# Antibody side chains against a helix-turn-helix protein

The target is a helix-turn-helix DNA binding domain protein.

Target sequence: MSNRYYEPYSTELAADYKVPVETVDDSIDSALTEAALEDGWNGIPDLSDKVWNRIGSDVENRVIAAAREVTEELVIA

Starting antibody Fv, numbered sequentially along each chain: VH: EVQLVQSGAEVKKPGASVKVSCKASGYSILLTATHWVRQAPGQGLEWIGYIFLLKGSTTYARKFQGRVTMTADTSTSTVYMELSSLRSEDTAVYYCARLGLGDFLAIAYWGQGTLVTVSS VL: DVQVTQSPSSLSASVGDRVTITCRSSQSIIDSYGQSSLSWYLHKPGKAPQLLIYEASRRASGVPDRFSGSGSGTDFTLTISSLQPEDFATYYCQQSYGGVYTFGQGTKVEIK

Co-folded model of the target and the binder:
Amino acid sequence: MSNRYYEPYSTELAADYKVPVETVDDSIDSALTEAALEDGWNGIPDLSDKVWNRIGSDVENRVIAAAREVTEELVIA
Amino acid sequence: EVQLVQSGAEVKKPGASVKVSCKASGYSILLTATHWVRQAPGQGLEWIGYIFLLKGSTTYARKFQGRVTMTADTSTSTVYMELSSLRSEDTAVYYCARLGLGDFLAIAYWGQGTLVTVSS
Amino acid sequence: DVQVTQSPSSLSASVGDRVTITCRSSQSIIDSYGQSSLSWYLHKPGKAPQLLIYEASRRASGVPDRFSGSGSGTDFTLTISSLQPEDFATYYCQQSYGGVYTFGQGTKVEIK
């Protein structure tokens, strides 16, 4: 969904890693969804700081991986 | 490489405010909390609070509630800590710091410190 | 807020000595994952603090194995098995339970 609380910040992250903003937003949503399932938390992110720090780490890894895929596609073309 | 670079030393009078900047590089300030910690001369480390944009929250130690404000500018990768109504006991070295990434809550990366002197 | 209290406030030791510093929290700081939310730091004048131990017993990257942490719940210990010249510093424990971070008063380790 587009109206996420982090959306004003995801544009800057997308620019930093040279990936589409959608990729950043999808990475954050996926990490939040996985954290909710693993930690038994549904919906609103009222999660512990430990979970939040893990989400941030997971998002960074996903965005780095996506950036590598974009670079490889450009080189192969 | 992760790096936090702080603004320079400041001299303030009692009752004034100070705003210390912390420019981050090598990571996104969106994805992990930026903490502020101080040490007054001859005293121990004192946690002030954090700003954590991904979580969407700012948390301050009870002692600083009402006097501290933390803000961030993601376009310049800079976090700010503003402390108002300064007193002589606020003289300290102020550090910005961030957590290590992962599932633990330990402050792994520290700025160089900013000396704030409050004197009449 | 959870408080943590260190003991002793200072100690004198020689190179090669075994040093033990304790930290006690005002309540249990075991999180929902069964880990104690307790870290240890080394701090020297004019330098930024350095993380040594997190989650009570896990050594941070690059920290020599002479540093070890133990304990759970409310009672925690930092041990330096054989004190080296670079280990003369002030040590802090720090809890992070419930999103509030609290440092102990510090323990100054001085050369005898």
């Amino acid at each position: 969904m587009s109206n996420r609380y982090y959306e004003p910040y995801s544009t800057e992250l997308a620019a930093d890693y040279k990936v589409p903003v959608e990729t950043v937003d999808d990475s954050i949503d996926s990490a939040l969804t996985e954290a909710a399932l693993e930690d038994g938390w549904n919906g609103i992110p009222d999660l512990s700081d430990k979970v939040w720090n893990r989400i941030g780490s997971d998002v960074e890894n996903r965005v780095i991986a996506a950036a590598r895929e974009v670079t490889e596609e450009l080189v192969i073309a | 490489e992760v790096q936090l670079v702080q603004s320079g030393a400041e001299v303030k009078k009692p009752g004034a405010s100070v705003k210390v900047s912390c420019k981050a590089s090598g990571y996104s300030i969106l994805l992990t909390a930026t903490h502020w910690v101080r040490q007054a001369p001859g005293q121990g480390l004192e946690w002030i609070g954090y700003i954590f944009l991904l979580k969407g929250s700012t948390t301050y130690a009870r002692k600083f509630q009402g006097r501290v404000t933390m803000t961030a500018d993601t376009s310049t990768s800079t976090v700010y800590m503003e402390l108002s109504s300064l007193r002589s006991e606020d003289t300290a070295v102020y550090y910005c710091a961030r957590l290590g990434l992962g599932d633990f809550l330990a402050i792994a990366y520290w700025g160089q410190g900013t000396l704030v002197t409050v004197s009449s | 807020d959870v408080q943590v209290t260190q003991s002793p406030s200072s100690l004198s030791a020689s190179v090669g000595d075994r040093v033990t510093i304790t930290c006690r929290s005002s309540q249990s700081i075991i999180d929902s994952y069964g880990q104690s939310s307790l870290s240890w730091y080394l701090h020297k004048p004019g330098k930024a603090p350095q993380l040594l131990i997190y989650e009570a017993s896990r050594r941070a990257s690059g920290v020599p194995d002479r540093f070890s942490g133990s304990g759970s719940g409310t009672d925690f210990t930092l041990t330096i098995s054989s004190l080296q010249p670079e280990d003369f510093a002030t040590y802090y424990c720090q809890q992070s339970y419930g999103g509030v971070y609290t440092f102990g008063q510090g323990t100054k380790v001085e050369i005898k």

The structures here are predictions, and every binding outcome is computed from their interfaces rather than measured.

## CDR-L1 and the VH loops

What does VL Gln35Leu do in CDR-L1?

Result: Predicted binding is essentially unchanged, and the starting design remains the baseline. Glutamine only grazes target Lys50, as does leucine. Nor does it seem to matter much that VH Leu30 and Gly102 lose contact with target Leu13 and Arg54, respectively.

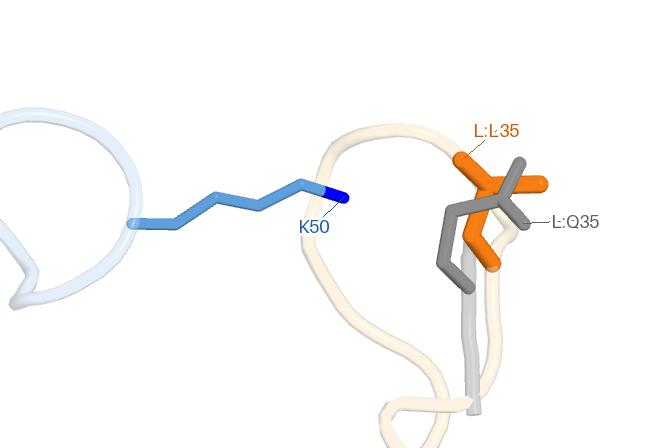
VL Gln35Leu beside target Lys50, with the old side chain gray, the new one orange and target residues blue. These views use one predicted model apiece and draw its polar contacts as dashes; the text goes by what most predictions agree on, which may be fewer bonds.

How do VH Leu30Phe, Phe52Tyr and Leu105Lys, one in each VH CDR, fare together?

Result: The mutant comes out far behind in the prediction. The original residues rest against target Tyr9 and Leu13, Trp52, and Asp49 and Lys50, respectively. The mutant cannot be placed reliably, so its contacts are unknown and no single edit can be blamed.

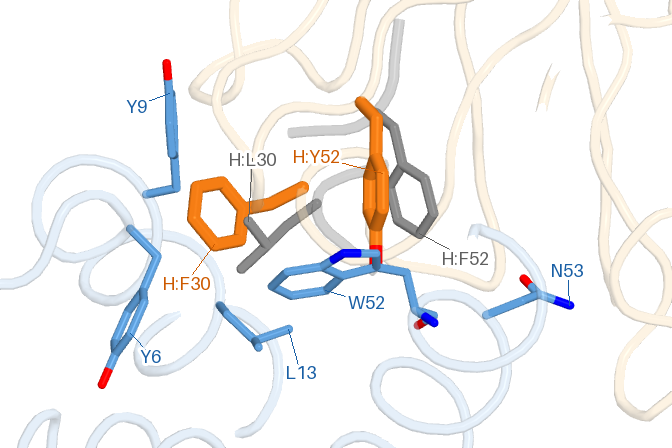
VH Phe52Tyr and Leu30Phe, overlaid on the baseline pose near target Tyr9, Leu13 and Trp52.

What about VH Leu54Ile in CDR-H2?

Result: Computed binding holds level, and leucine stays. Both residues hydrogen-bond through their backbone to target Tyr5 and touch Trp52, but isoleucine gives up packing against target Ile28 and Ile55. This hydrophobic patch seems to tolerate either shape.

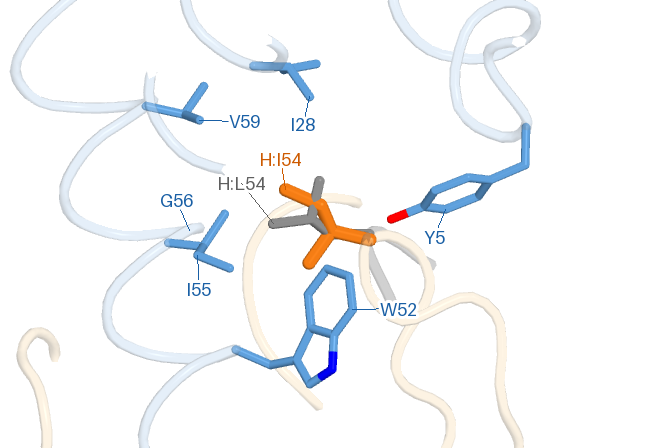
VH Leu54Ile among target Tyr5, Ile28, Trp52 and Ile55.

What happens when VL Gln35Glu adds a negative charge?

Result: The prediction hardly moves, and the edit is left out. Glutamate could in principle pair with target Lys50, but like glutamine it only brushes that residue. The position is probably too peripheral to matter much.

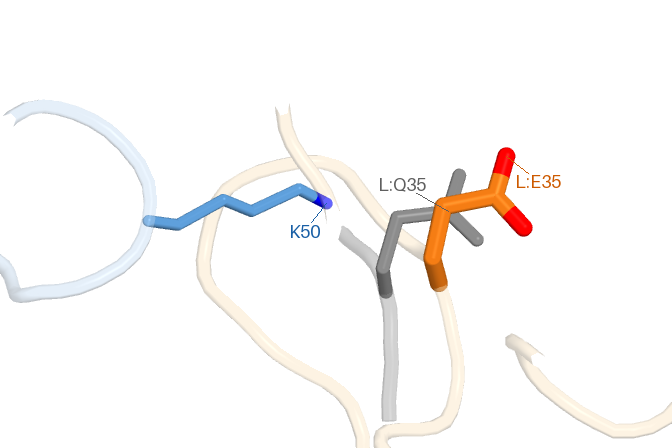
VL Gln35Glu near target Lys50.

How does the charge reversal VH Asp103Lys play out in CDR-H3?

Result: Computed binding goes down sharply. Aspartate lies against target Lys50 and Arg54, both positively charged. The mutant has no dependable modelled pose, but repulsion between those residues and the new lysine is a plausible cause.

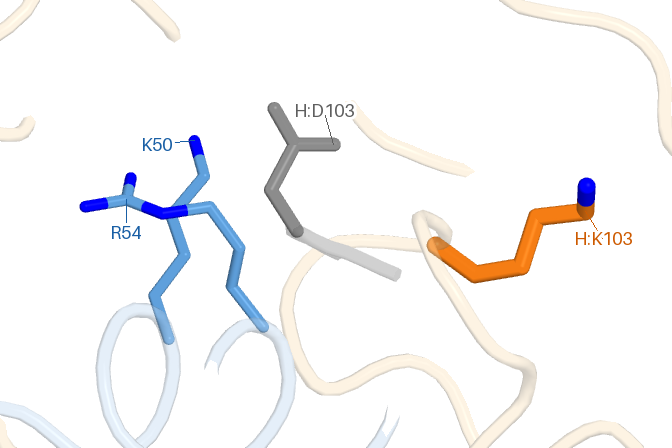
VH Asp103Lys, overlaid on the baseline pose beside target Lys50 and Arg54.

## CDR-H1 and the target's Tyr9 helix

What does VH Leu30Ile change?

Result: The modelled interface improves greatly, and this mutant becomes the baseline. Both isomers pack against target Tyr9 and Leu13, so the local contacts do not explain the gain. Elsewhere, VH Ser28 meets target Tyr17 and VL Tyr101 hydrogen-bonds to target Asp49, while VH Leu54 leaves target Ile55. Branching closer to the backbone may subtly reseat the antibody.

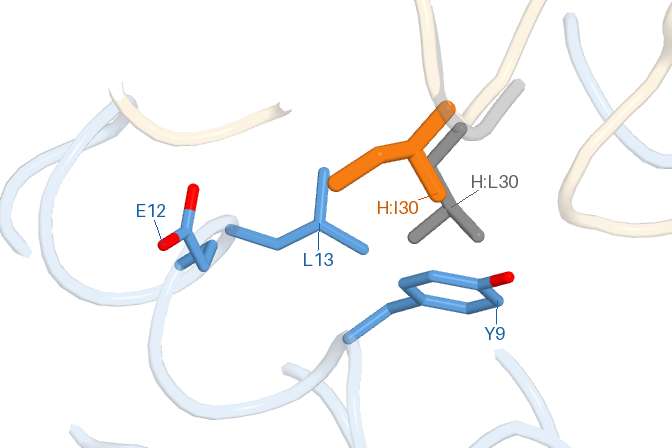
VH Leu30Ile with target Tyr9, Glu12 and Leu13.

## Around target Asp49 and Lys50

What follows from VH Tyr50Arg in CDR-H2?

Result: Predicted binding stays about the same, so tyrosine remains. Its packing and hydrogen bond with target Asp49 give way to a salt bridge, while VL Tyr101 loses its bond to that aspartate. The gains and losses may cancel.

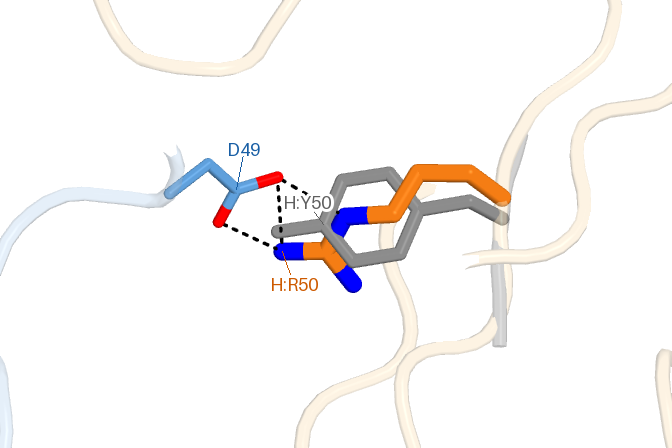
VH Tyr50Arg facing target Asp49.

How does VH Leu105Thr fare in CDR-H3?

Result: The mutant roughly ties with the baseline in the prediction and is set aside. Leucine touches target Asp49 and Lys50, whereas the smaller, polar threonine reaches only Lys50. A large hydrophobic side chain appears unnecessary here.

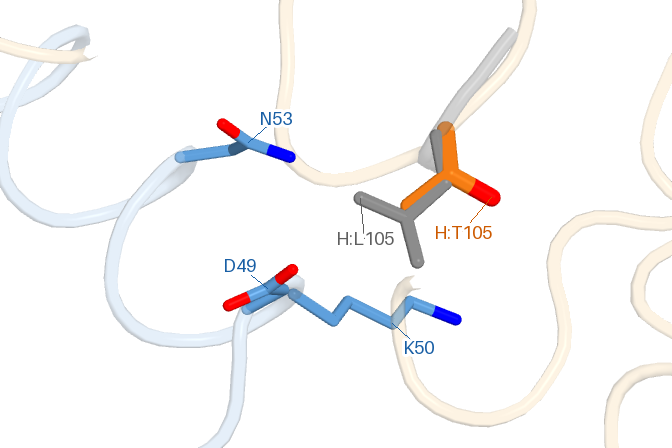
VH Leu105Thr near target Asp49, Lys50 and Asn53.

And the neighbouring edit, VH Phe104Tyr?

Result: Computed binding is little changed, and phenylalanine stays. It has no consistent target contact in this baseline, while tyrosine hydrogen-bonds to target Asn53. That bond uses the backbone, so the added hydroxyl has no evident role.

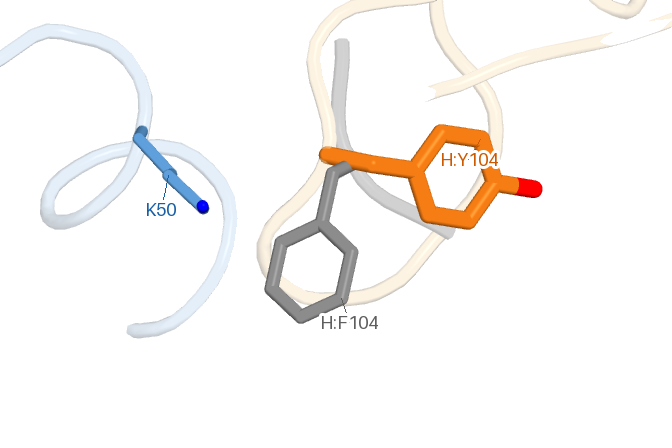
VH Phe104Tyr with target Lys50.

What does VH Lys55Ile do in CDR-H2?

Result: The mutant is a poorer predicted binder. Isoleucine keeps lysine's packing against target Trp52 and adds Tyr5, but cannot form its salt bridge with Asp49. The missing charge is a likely cause, although VH Leu54 also loses contact with target Tyr5 and Ile28, and VL Tyr101 with target Asp49.

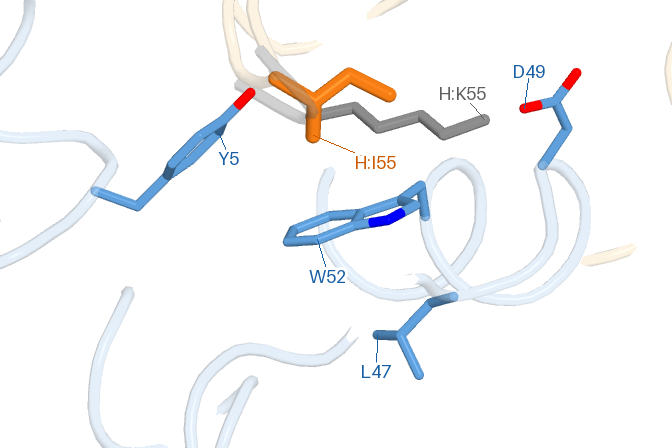
VH Lys55Ile among target Tyr5, Leu47, Asp49 and Trp52.

What comes of combining VH Ser28Phe, VH Lys55Tyr and VL Tyr33Asp?

Result: The modelled interface deteriorates badly. VH Phe28 extends serine's contact with target Tyr17 to Leu13 and Asp16. VL Asp33 forms a salt bridge with target Lys50 but drops a hydrogen bond to Asp39. VH Tyr55 replaces the salt bridge to target Asp49 with a hydrogen bond and packing, and VL Tyr101 lets go of that aspartate. Losing the positive charge may again matter, but this mutant cannot separate the edits.

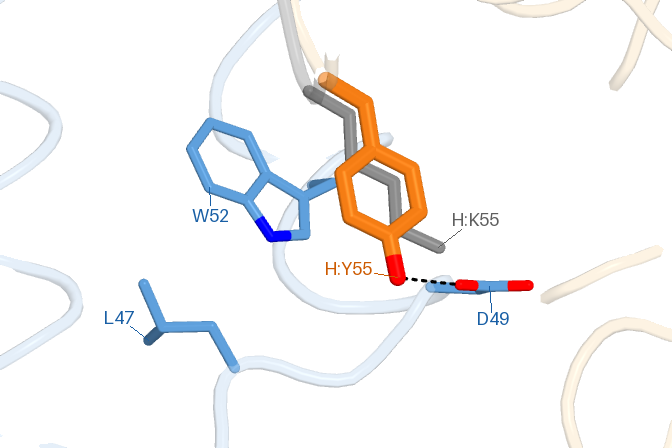
VH Lys55Tyr beside target Leu47, Asp49 and Trp52.

How about VL Tyr33Gln in CDR-L1?

Result: Predicted binding holds steady, and the baseline stands. Tyrosine hydrogen-bonds to target Asp39 and leans on Lys50, while glutamine hydrogen-bonds to Lys50 instead. The aromatic ring seems replaceable.

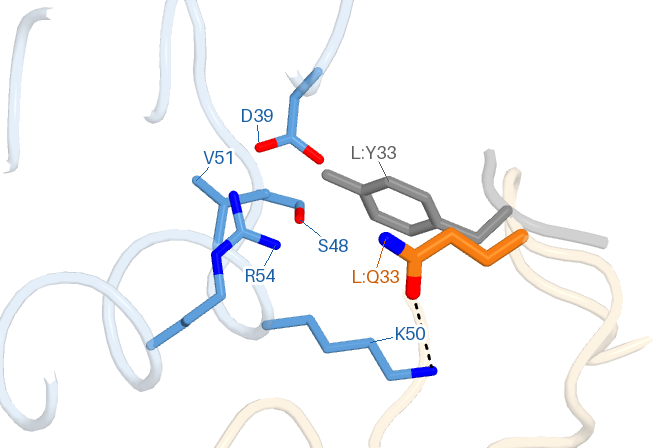
VL Tyr33Gln near target Asp39, Lys50 and Val51.

## The CDR1 loops

What is the effect of VH Thr32Tyr in CDR-H1?

Result: Computed binding goes up, and the edit joins VH Ile30 in the baseline. Threonine has no lasting target contact in the preceding design. Tyrosine packs against target Ser57 and Glu60 and hydrogen-bonds to the latter. Its longer reach and polar tip probably outweigh the loss of VH Ser28's contact with target Tyr17.

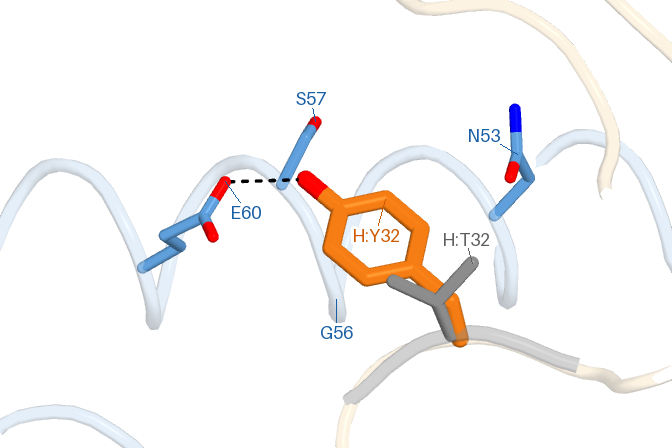
VH Thr32Tyr with target Asn53, Gly56, Ser57 and Glu60.

What does VL Tyr33Asp do on its own?

Result: The prediction is about even, so tyrosine is retained. A salt bridge to target Lys50 replaces the packing there and the hydrogen bond to Asp39. This suggests the VH edits drove the earlier three-edit drop, though the baseline has since changed.

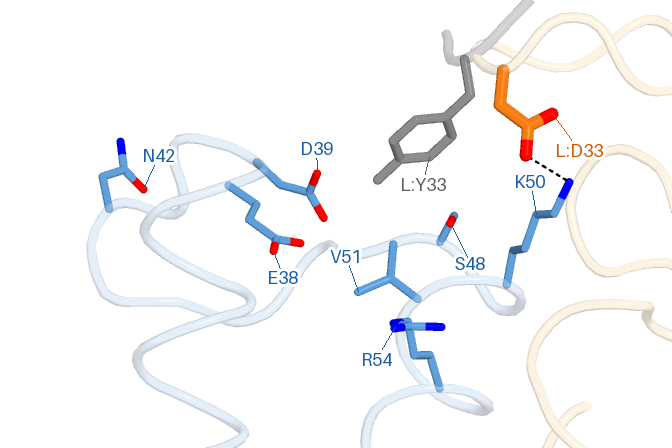
VL Tyr33Asp near target Asp39, Lys50 and Arg54.

## CDR-H2 and CDR-H3

How do VH Tyr50Met, Phe52Tyr and Leu53Lys fare together in CDR-H2?

Result: Predicted binding is greatly reduced. Methionine loses tyrosine's hydrogen bond and packing with target Asp49. VH Tyr52 and Lys53 keep the packing against target Trp52 and Tyr9, respectively, and add hydrogen bonds to them, while CDR-H3 gains backbone bonds to target Asn53. The lost aspartate contact or the cost of burying polar groups could be responsible, but the contacts do not settle it.

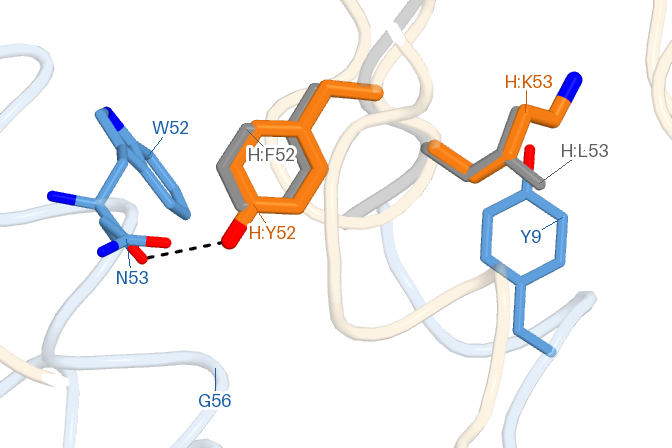
VH Phe52Tyr and Leu53Lys with target Tyr9, Trp52 and Asn53.

What happens with VH Lys55Arg in CDR-H2 plus VH Leu101Ser and Leu105Thr in CDR-H3?

Result: The mutant comes out ahead in the prediction, and all three edits enter the baseline. Arginine preserves the salt bridge to target Asp49 and the packing against Trp52, adding a hydrogen bond to the backbone of Leu47. VH Ser101, like leucine, only skims the target, and VH Thr105 still touches target Asp49 and Lys50. Elsewhere, VH Ser28, Tyr32 and Gly100 gain contacts with target Tyr17, Ser57 and Asn53, respectively. Arginine's extra hydrogen-bond donors may help, but the credit belongs to the combination.

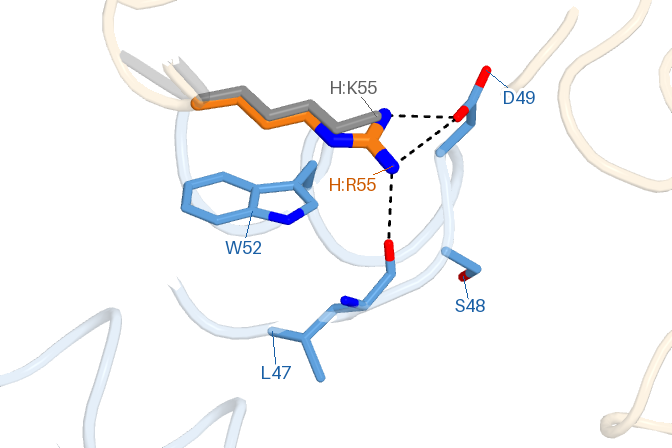
VH Lys55Arg beside target Leu47, Ser48, Asp49 and Trp52.

## The whole interface

The best design carries VH Leu30Ile, Thr32Tyr, Lys55Arg, Leu101Ser and Leu105Thr, and is a far better predicted binder than the start.

Its sequence: VH: EVQLVQSGAEVKKPGASVKVSCKASGYSIILYATHWVRQAPGQGLEWIGYIFLLRGSTTYARKFQGRVTMTADTSTSTVYMELSSLRSEDTAVYYCARLGSGDFTAIAYWGQGTLVTVSS VL: DVQVTQSPSSLSASVGDRVTITCRSSQSIIDSYGQSSLSWYLHKPGKAPQLLIYEASRRASGVPDRFSGSGSGTDFTLTISSLQPEDFATYYCQQSYGGVYTFGQGTKVEIK

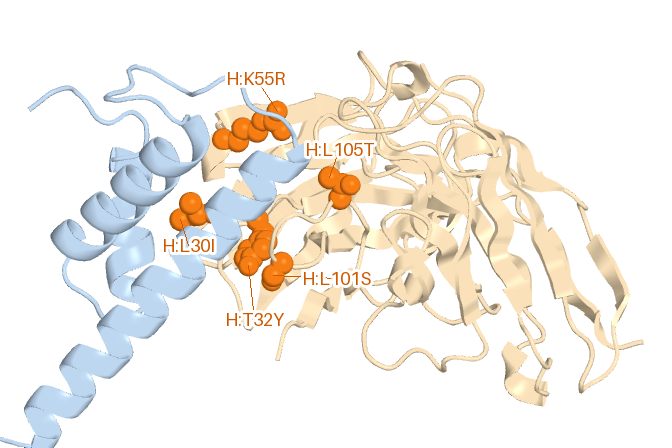
The final complex, with the target pale blue, the binder pale orange and side chains that differ from the start as orange spheres.

The predictions favor hydrophobic packing flanked by matched charges. In CDR-H1, that means isoleucine at VH 30 against target Tyr9 and Leu13, and tyrosine at VH 32 reaching target Ser57 and Glu60. VH Leu31 also covers target Leu13, while VH Phe52 and Leu54 cover target Trp52.

Target Asp49 is best served by a long, positive side chain at VH 55 and a hydrogen-bond donor at VH 50. Target Lys50 and Arg54 suit acidic partners: VL Asp31 and Glu55 pair with the lysine, and VH Asp103 with the arginine. The CDR-H3 backbone holds target Asn53, and there is latitude at VL 33 and VL 35.

The models argue against a positive charge at VH 103 or a neutral residue at VH 55. Both combinations containing VH Phe52Tyr also fall far behind, although that edit is never tested alone. Extra contacts by themselves do not guarantee better predicted binding.